Q: How does this 63-residue minibinder sit on its target, a YpoC family protein from Bacillaceae?

Target: MSEMKVPIPFQRTPFYEKDEHFTMQKKTMLESVISCYFYYDMLFYLQEYQDTPWRERKKNVPPLFEHYKEQIQGIDVHFQQRDRKKAKAPMIEMIALLITTVYWTNEKPVATLTNVEKDIIDLPYTPFNIGERLAFILQTPDHYHSFIQVKSLFEEAEKVFFRMVAKERL

Starting design: MTIEEEIEMVIDLIEEAKEFLRQVQEDDPYVDSEEDRKFKTKMLKSMIKTSIKILKRLLKELQ

The predicted pose of the binder on its target:
């Protein structure tokens, strides 16, 4: 059993609690990220990595946007039904995916979640006011206003990513 | 994204945050406690201020 402790830098609610464990994934990149928040980033921290997906951003970031688009309508239904409890888990998944997407757009792994809302500001390719917006959604992931922010952040992140790709042609 | 599109998006963010702030201060069922209300109020006011600063910068770049 190749069970590993979630590294201390990643022990941040709502993603991971103290003394949580994760296992090596024999899945696609996308499936691994979905089933295990920050999977590749944690393995990189632990020096147990095989892959560094952020170094191939043109290949590995677009599937993250596509997964968001596939999931968002289901979350919208939960909020329309005012079912805060059913919305919480998929919102946490989307927030983890958003953080991963912004970091990998910048060709960097997530190194730590401890002060991620402050650290993320230093990245050159981000949505507007990412630090304060991320701090809000991390504190209140099951709030309707957080859902609206997550949608807006993903749309902005996608525009930022593809503008960057268009400019790299030379 | 063009400068004009960025300006429109930031204006939308400001308007959204102002409406959230009104709801948090009045009748938002997602406010869990007075401490939560104070946190959300502080955050939304700060987000509005930051977004106005961004808007001013974008308007200067448009010139």
């Amino acid at each position: 059993m190749s069970e590993m402790k979630v590294p201390i830098p990643f022990q941040r609610t709502p993603f991971y609690e103290k003394d949580e464990h994760f296992t090596m994934q024999k899945k696609t990149m996308l499936e691994s990220v979905i089933s295990c928040y920050f999977y590749y980033d944690m393995l990189f921290y632990l020096q147990e990595y095989q892959d560094t997906p952020w170094r191939e951003r043109k290949k590995n970031v677009p599937p993250l946007f596509e997964h968001y688009k596939e999931q968002i309508q289901g979350i919208d239904v939960h909020f329309q039904q005012r079912d805060r409890k059913k919305a919480k888990a998929p919102m946490i998944e989307m927030i983890a995916l958003l953080i991963t997407t912004v970091y990998w757009t910048n060709e960097k792994p997530v190194a730590t979640l401890t002060n991620v809302e402050k650290d993320i500001i230093d990245l050159p390719y981000t949505p507007f006011n990412i630090g304060e917006r991320l701090a809000f959604i991390l504190q209140t992931p099951d709030h309707y206003h957080s859902f609206i922010q997550v949608k807006s952040l993903f749309e902005e992140a996608e525009k930022v990513f593809f503008r960057m790709v268009a400019k790299e042609r030379l | 994204m063009t400068i004009e599109e960025e300006i429109e998006m930031v204006i939308d963010l400001i308007e959204e945050a102002k409406e959230f702030l009104r709801q948090v201060q009045e009748d938002d069922p997602y406010v869990d406690s007075e401490e939560d209300r104070k946190f959300k109020t502080k955050m939304l006011k700060s987000m509005i201020k930051t977004s106005i600063k961004i808007l001013k910068r974008l308007l200067k770049e448009l010139q």

A: All structures and binding changes here are computed, not measured. The binder's first helix lies against target Phe128, Arg133, His145 and Ile148. In its connecting loop, Tyr30 and Asp32 meet target Arg84. Its second helix sets Lys40 and Leu44 against target Phe136. Residues numbered above 63 are always the target's. Each variant is compared with the template, the best design so far.

Q: Does Phe20Ala improve binding?

A: Yes, predicted binding improves, and this becomes the template. Alanine on the first helix keeps touching target His145 but gives up Ile148, while binder Glu16 and Asp28 lose hydrogen bonds. The ring may be too bulky here, though the contacts don't clearly explain the gain.

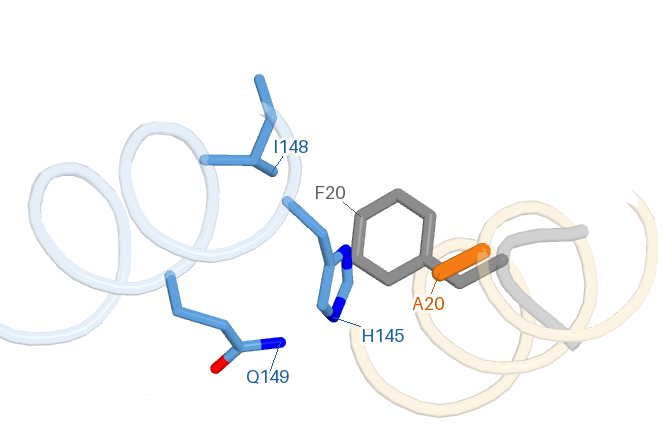
Phe20Ala, with the old side chain gray, the new one orange, and target His145, Ile148 and Gln149 blue. Here and below, any dashes link polar atoms that lie close in one sampled model; only those that persist from model to model count as bonds in the text.

Q: How would you describe the impact of Ala20Leu/Lys40Arg/Met47Arg?

A: Strongly negative, by prediction, with no reliable placement on the target. In the template, Lys40 and Met47 both lean on target Phe136. Arginines may fit poorly around that ring, but no single substitution can be blamed.

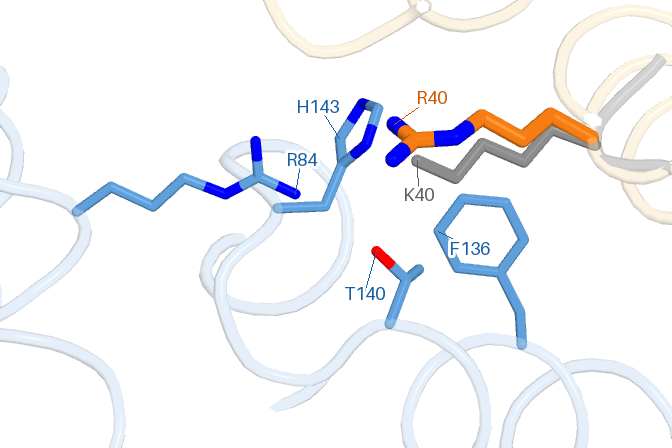
Lys40Arg overlaid on the template's pose, near target Arg84, Phe136, Thr140 and His143.

Q: Determine whether binding rises after Asp32Glu.

A: No, predicted binding falls sharply. The loop's salt bridge to target Arg84 survives, but binder Lys40 stops resting against His143, and Ser51 loses its hydrogen bond to Asn129. With charge unchanged, the extra methylene may shift how the binder sits.

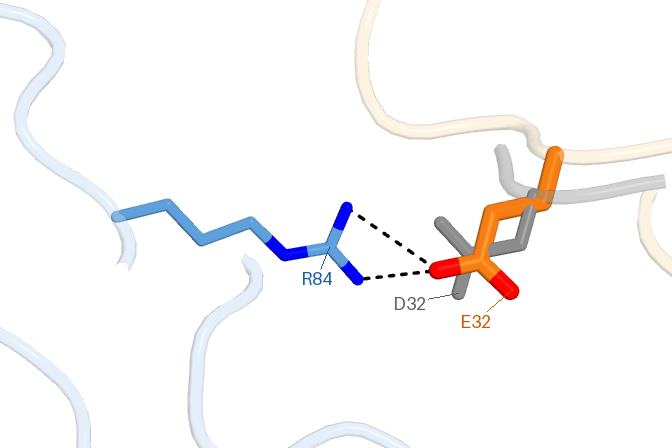
Asp32Glu beside target Arg84.

Q: I only have budget for variants that improve binding. Does Glu5Asp qualify?

A: It doesn't; predicted binding is about flat. Neither acid makes a lasting target contact from this first-helix position, so length probably matters little.

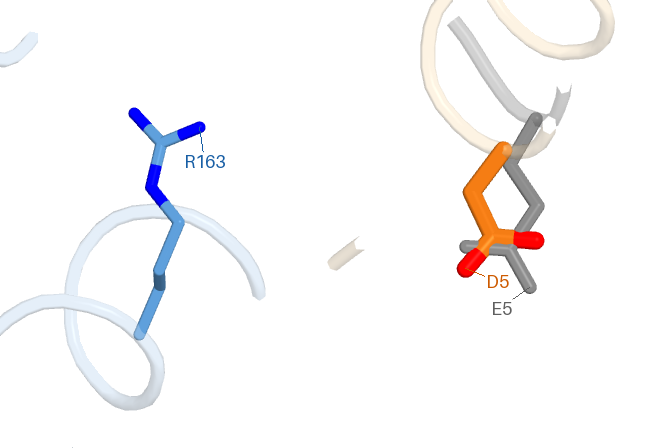
Glu5Asp with target Arg163.

Q: Does Ala20Phe/Asp32Glu/Phe39Ser represent an improvement?

A: No, a predicted regression. Phe20 regains target Ile148, Glu32 keeps the Arg84 salt bridge, and Ser39 replaces ring packing on Gln139 with a hydrogen bond. Asp32Glu is a plausible cause, since it hurts alone, though this combination loses less.

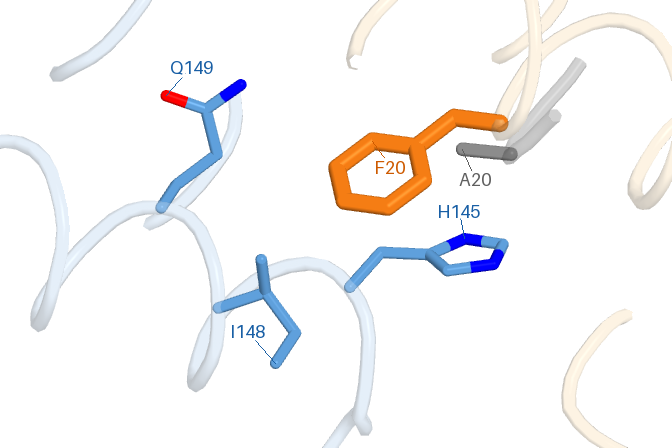
Ala20Phe near target His145, Ile148 and Gln149.

Q: Does Leu44Val improve binding?

A: No, it makes predicted binding much worse. Leu44 reaches from the second helix to target Phe136; with valine, no dependable binding mode emerges. Valine is shorter and less suited to helices, so greasiness alone seems insufficient.

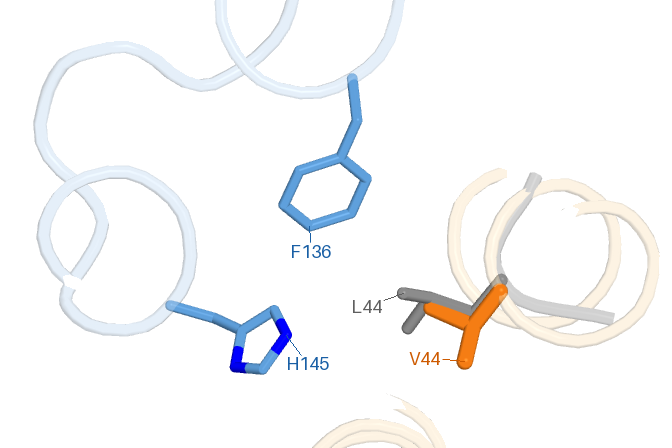
Leu44Val with target Phe136 and His145.

Q: What is the impact of Ala17His/Gln23Glu/Ile54Phe?

A: Positive, the prediction says, and all three enter the template. Where Ala17 only grazes target His145, His17 hydrogen-bonds to it and touches Gln149, plausibly suiting this polar patch. Position 23 has no stable contact either way, and Phe54 keeps target Phe128 but leaves Asn129. The credit can't be divided.

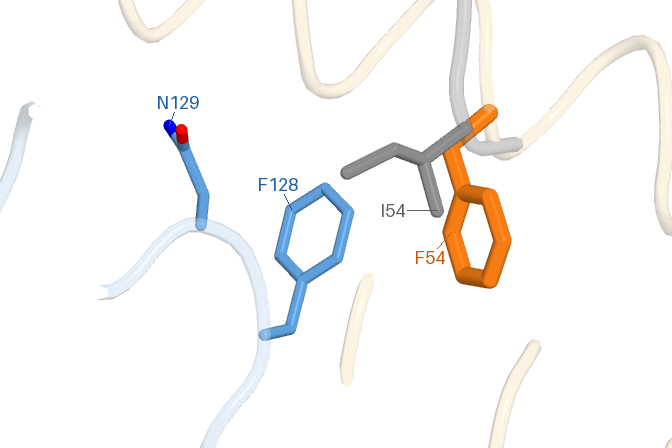
Ile54Phe beside target Phe128 and Asn129.

Q: Does binding rise after Ser51Asp?

A: No, it is expected to stay flat. This second-helix position trades contact with target Phe128 for a hydrogen bond to Asn129. Binder Glu6 and Val10 pick up Phe128 while His17 loses His145 and Gln149, so gains and losses may cancel.

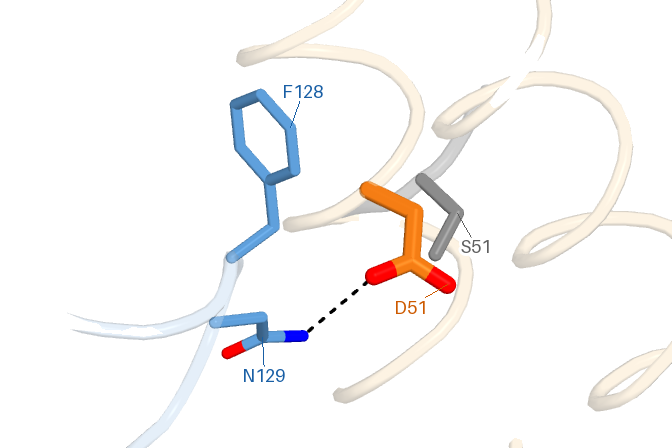
Ser51Asp beside target Phe128 and Asn129.

Q: Does Ala20Ser/Asp36Tyr/Leu44Lys qualify for my budget?

A: It doesn't; predicted binding drops steeply, leaving no trustworthy pose. In the template, Ala20 touches target His145 and Asp36 brushes Thr140. Putting charged lysine where Leu44 meets Phe136 is the likeliest problem, although it isn't isolated.

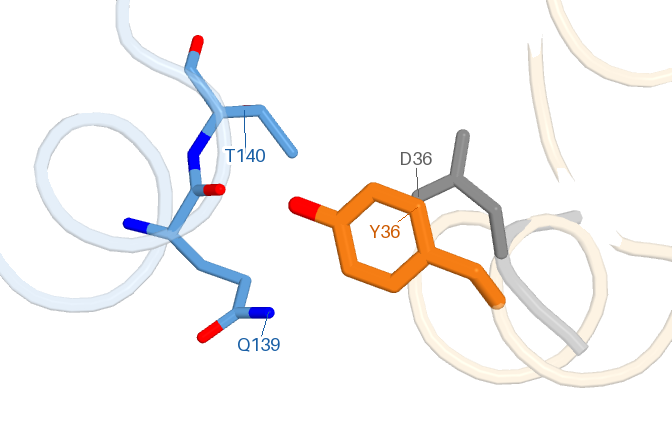
Asp36Tyr overlaid on the template's pose, near target Gln139 and Thr140.

Q: Is Glu16Met/Phe39Trp/Phe54Trp an improvement?

A: No; modelled binding is neither better nor worse. Met16 adds target His145 to its Ile148 contact, Trp39 spans Phe136 as well as Gln139, and Trp54 stays on Phe128. Binder His17 loses His145 and Gln149, perhaps offsetting the extra packing.

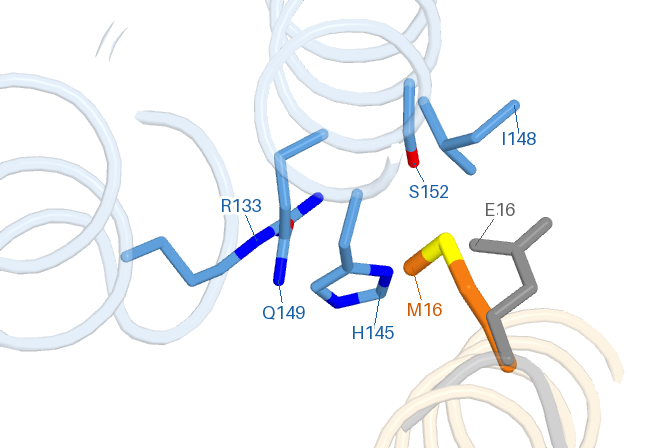
Glu16Met among target Arg133, His145, Ile148, Gln149 and Ser152.

Q: Does Tyr30Phe improve binding?

A: No, it makes predicted binding worse. Either ring in the loop nestles among target Phe79, Arg84, His143 and Tyr144, with a backbone hydrogen bond to Arg84. Those unchanged contacts don't explain the loss. The hydroxyl may suit this partly polar site, or the cost may be indirect, as binder His17 loses its partners.

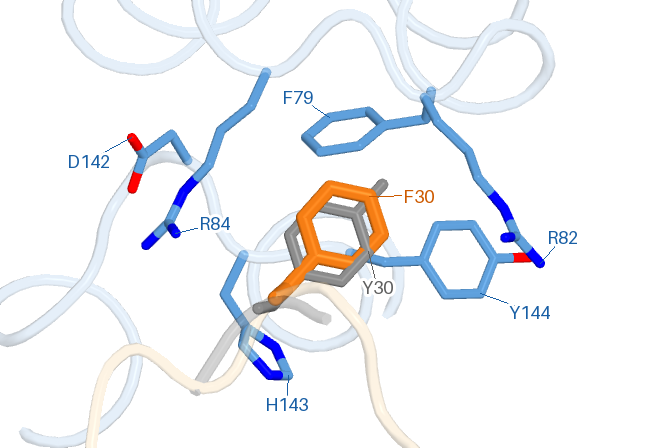
Tyr30Phe among target Phe79, Arg84, His143 and Tyr144.

Q: How would you describe the impact of Met43Ala?

A: Negligible, going by the prediction. Met43 on the second helix rests against target Glu132, whereas alanine merely skims Phe136. Binder Phe39 gains contact with Phe136, possibly compensating.

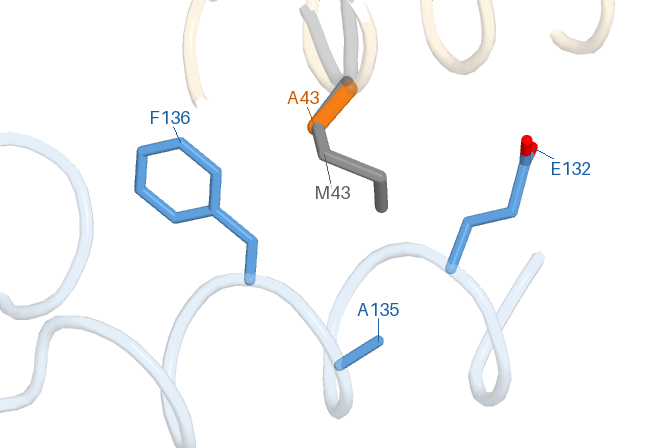
Met43Ala near target Glu132, Ala135 and Phe136.

Q: Determine whether binding rises after Met1Glu/Asp36Met/Leu44Tyr.

A: No, computed binding falls a long way, and the binder's position becomes uncertain. The template's Met1 contacts target Arg163, and Asp36 hardly reaches Thr140. Tyrosine may be too large for Leu44's place against Phe136, though the other substitutions could contribute.

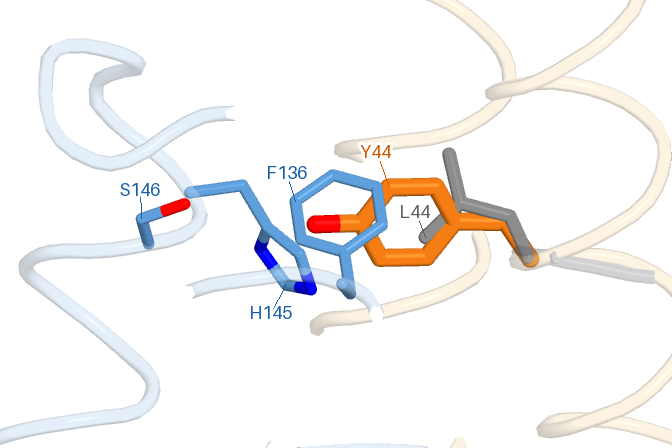
Leu44Tyr overlaid on the template's pose, near target Phe136, His145 and Ser146.

Q: Does Glu5Lys/His17Lys/Phe39Met earn a place in my budget?

A: It doesn't; predicted binding goes far down, with no convincing complex. In the template, Glu5 is near target Arg163, His17 bonds to His145, and Phe39 lies against Gln139. New lysines near Arg163 and Arg133 might be repelled, but the cause is unresolved.

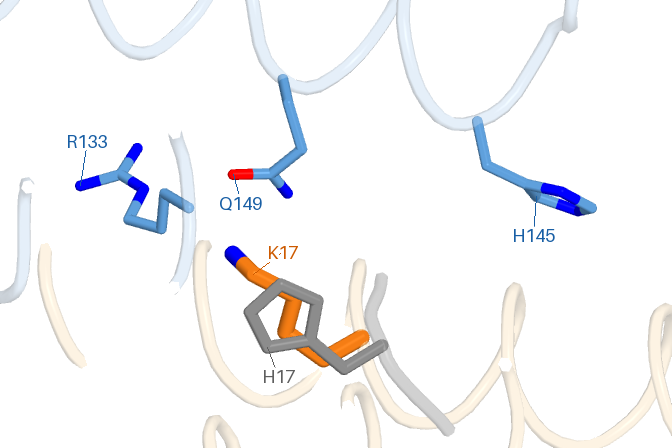
His17Lys with target Arg133, His145 and Gln149.

Q: Does Leu13Ala/Glu16Ser/Thr50Leu represent an improvement?

A: No, a large predicted regression. Ala13 scarcely reaches target Phe128 and Arg133, which Leu13 covers. Ser16 swaps packing on Ile148 for hydrogen bonding to Gln149, and Leu50 lacks the hydroxyl for Thr50's bond to Glu132. Losses on both helices may add up.

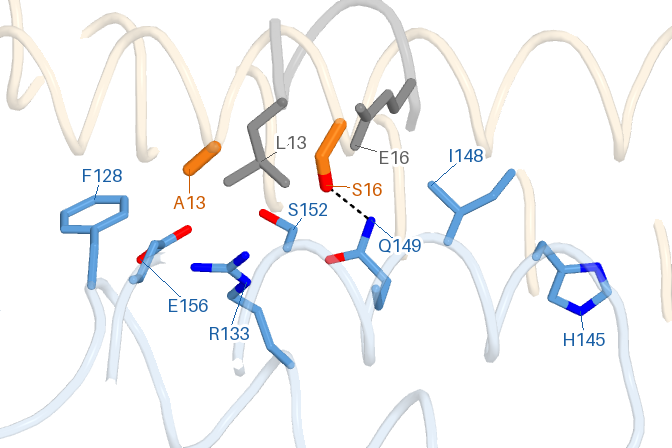
Glu16Ser/Leu13Ala near target Phe128, Arg133, Ile148 and Gln149.

Q: Does Phe39Trp/Ser51Asp/Phe54Ile improve binding?

A: Yes, predicted binding improves, making this the template. Trp39's larger ring adds target Phe136 to Gln139, Asp51 leaves Phe128 to hydrogen-bond with Asn129, and Ile54 touches Asn129 as well as Phe128. Ser51Asp is neutral alone and Phe39Trp appears in a neutral variant, so the gain may come from Ile54 or from the combination.

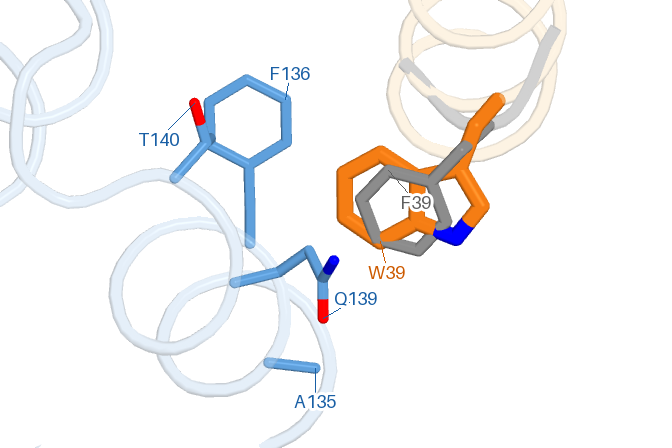
Phe39Trp near target Ala135, Phe136, Gln139 and Thr140.

Q: Which design is best overall?

A: That one, which is the starting design plus Ala17His/Phe20Ala/Gln23Glu/Phe39Trp/Ser51Asp. Its predicted binding is far better than at the start, and its interface is modelled with confidence.

Final design: MTIEEEIEMVIDLIEEHKEALREVQEDDPYVDSEEDRKWKTKMLKSMIKTDIKILKRLLKELQ

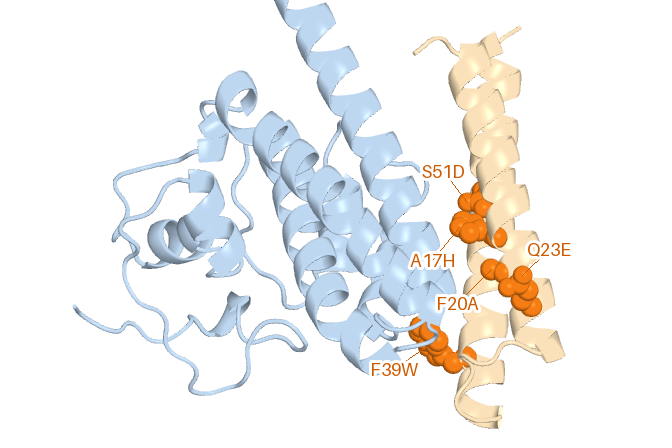
The final complex, with the target pale blue, the binder pale orange and side chains that differ from the start as orange spheres.

Q: What does this target want from a binder?

A: The predictions favor well-fitted hydrophobic side chains around target Phe136 and Phe128. The clearest case is binder Leu44 on Phe136, flanked by Trp39, Lys40 and Met47, while Met9, Val10 and Ile54 cover Phe128. In the loop, they prefer tyrosine at 30 and the shorter acid, aspartate, at 32, both against target Arg84. At 20, facing target His145, small alanine beats phenylalanine.

With less certainty, because the evidence comes from combinations, they favor Leu13 on target Arg133 and polar partners for polar groups: His17 near Gln149, Thr50 for Glu132 and Asp51 for Asn129. Binder positions 5 and 43 tolerate the shortening tried.

The predictions argue against replacing Leu44, lengthening Asp32 or removing Tyr30's hydroxyl. Added positive charge also looks risky: every variant introducing lysine or arginine has far worse predicted binding, although each carries several substitutions.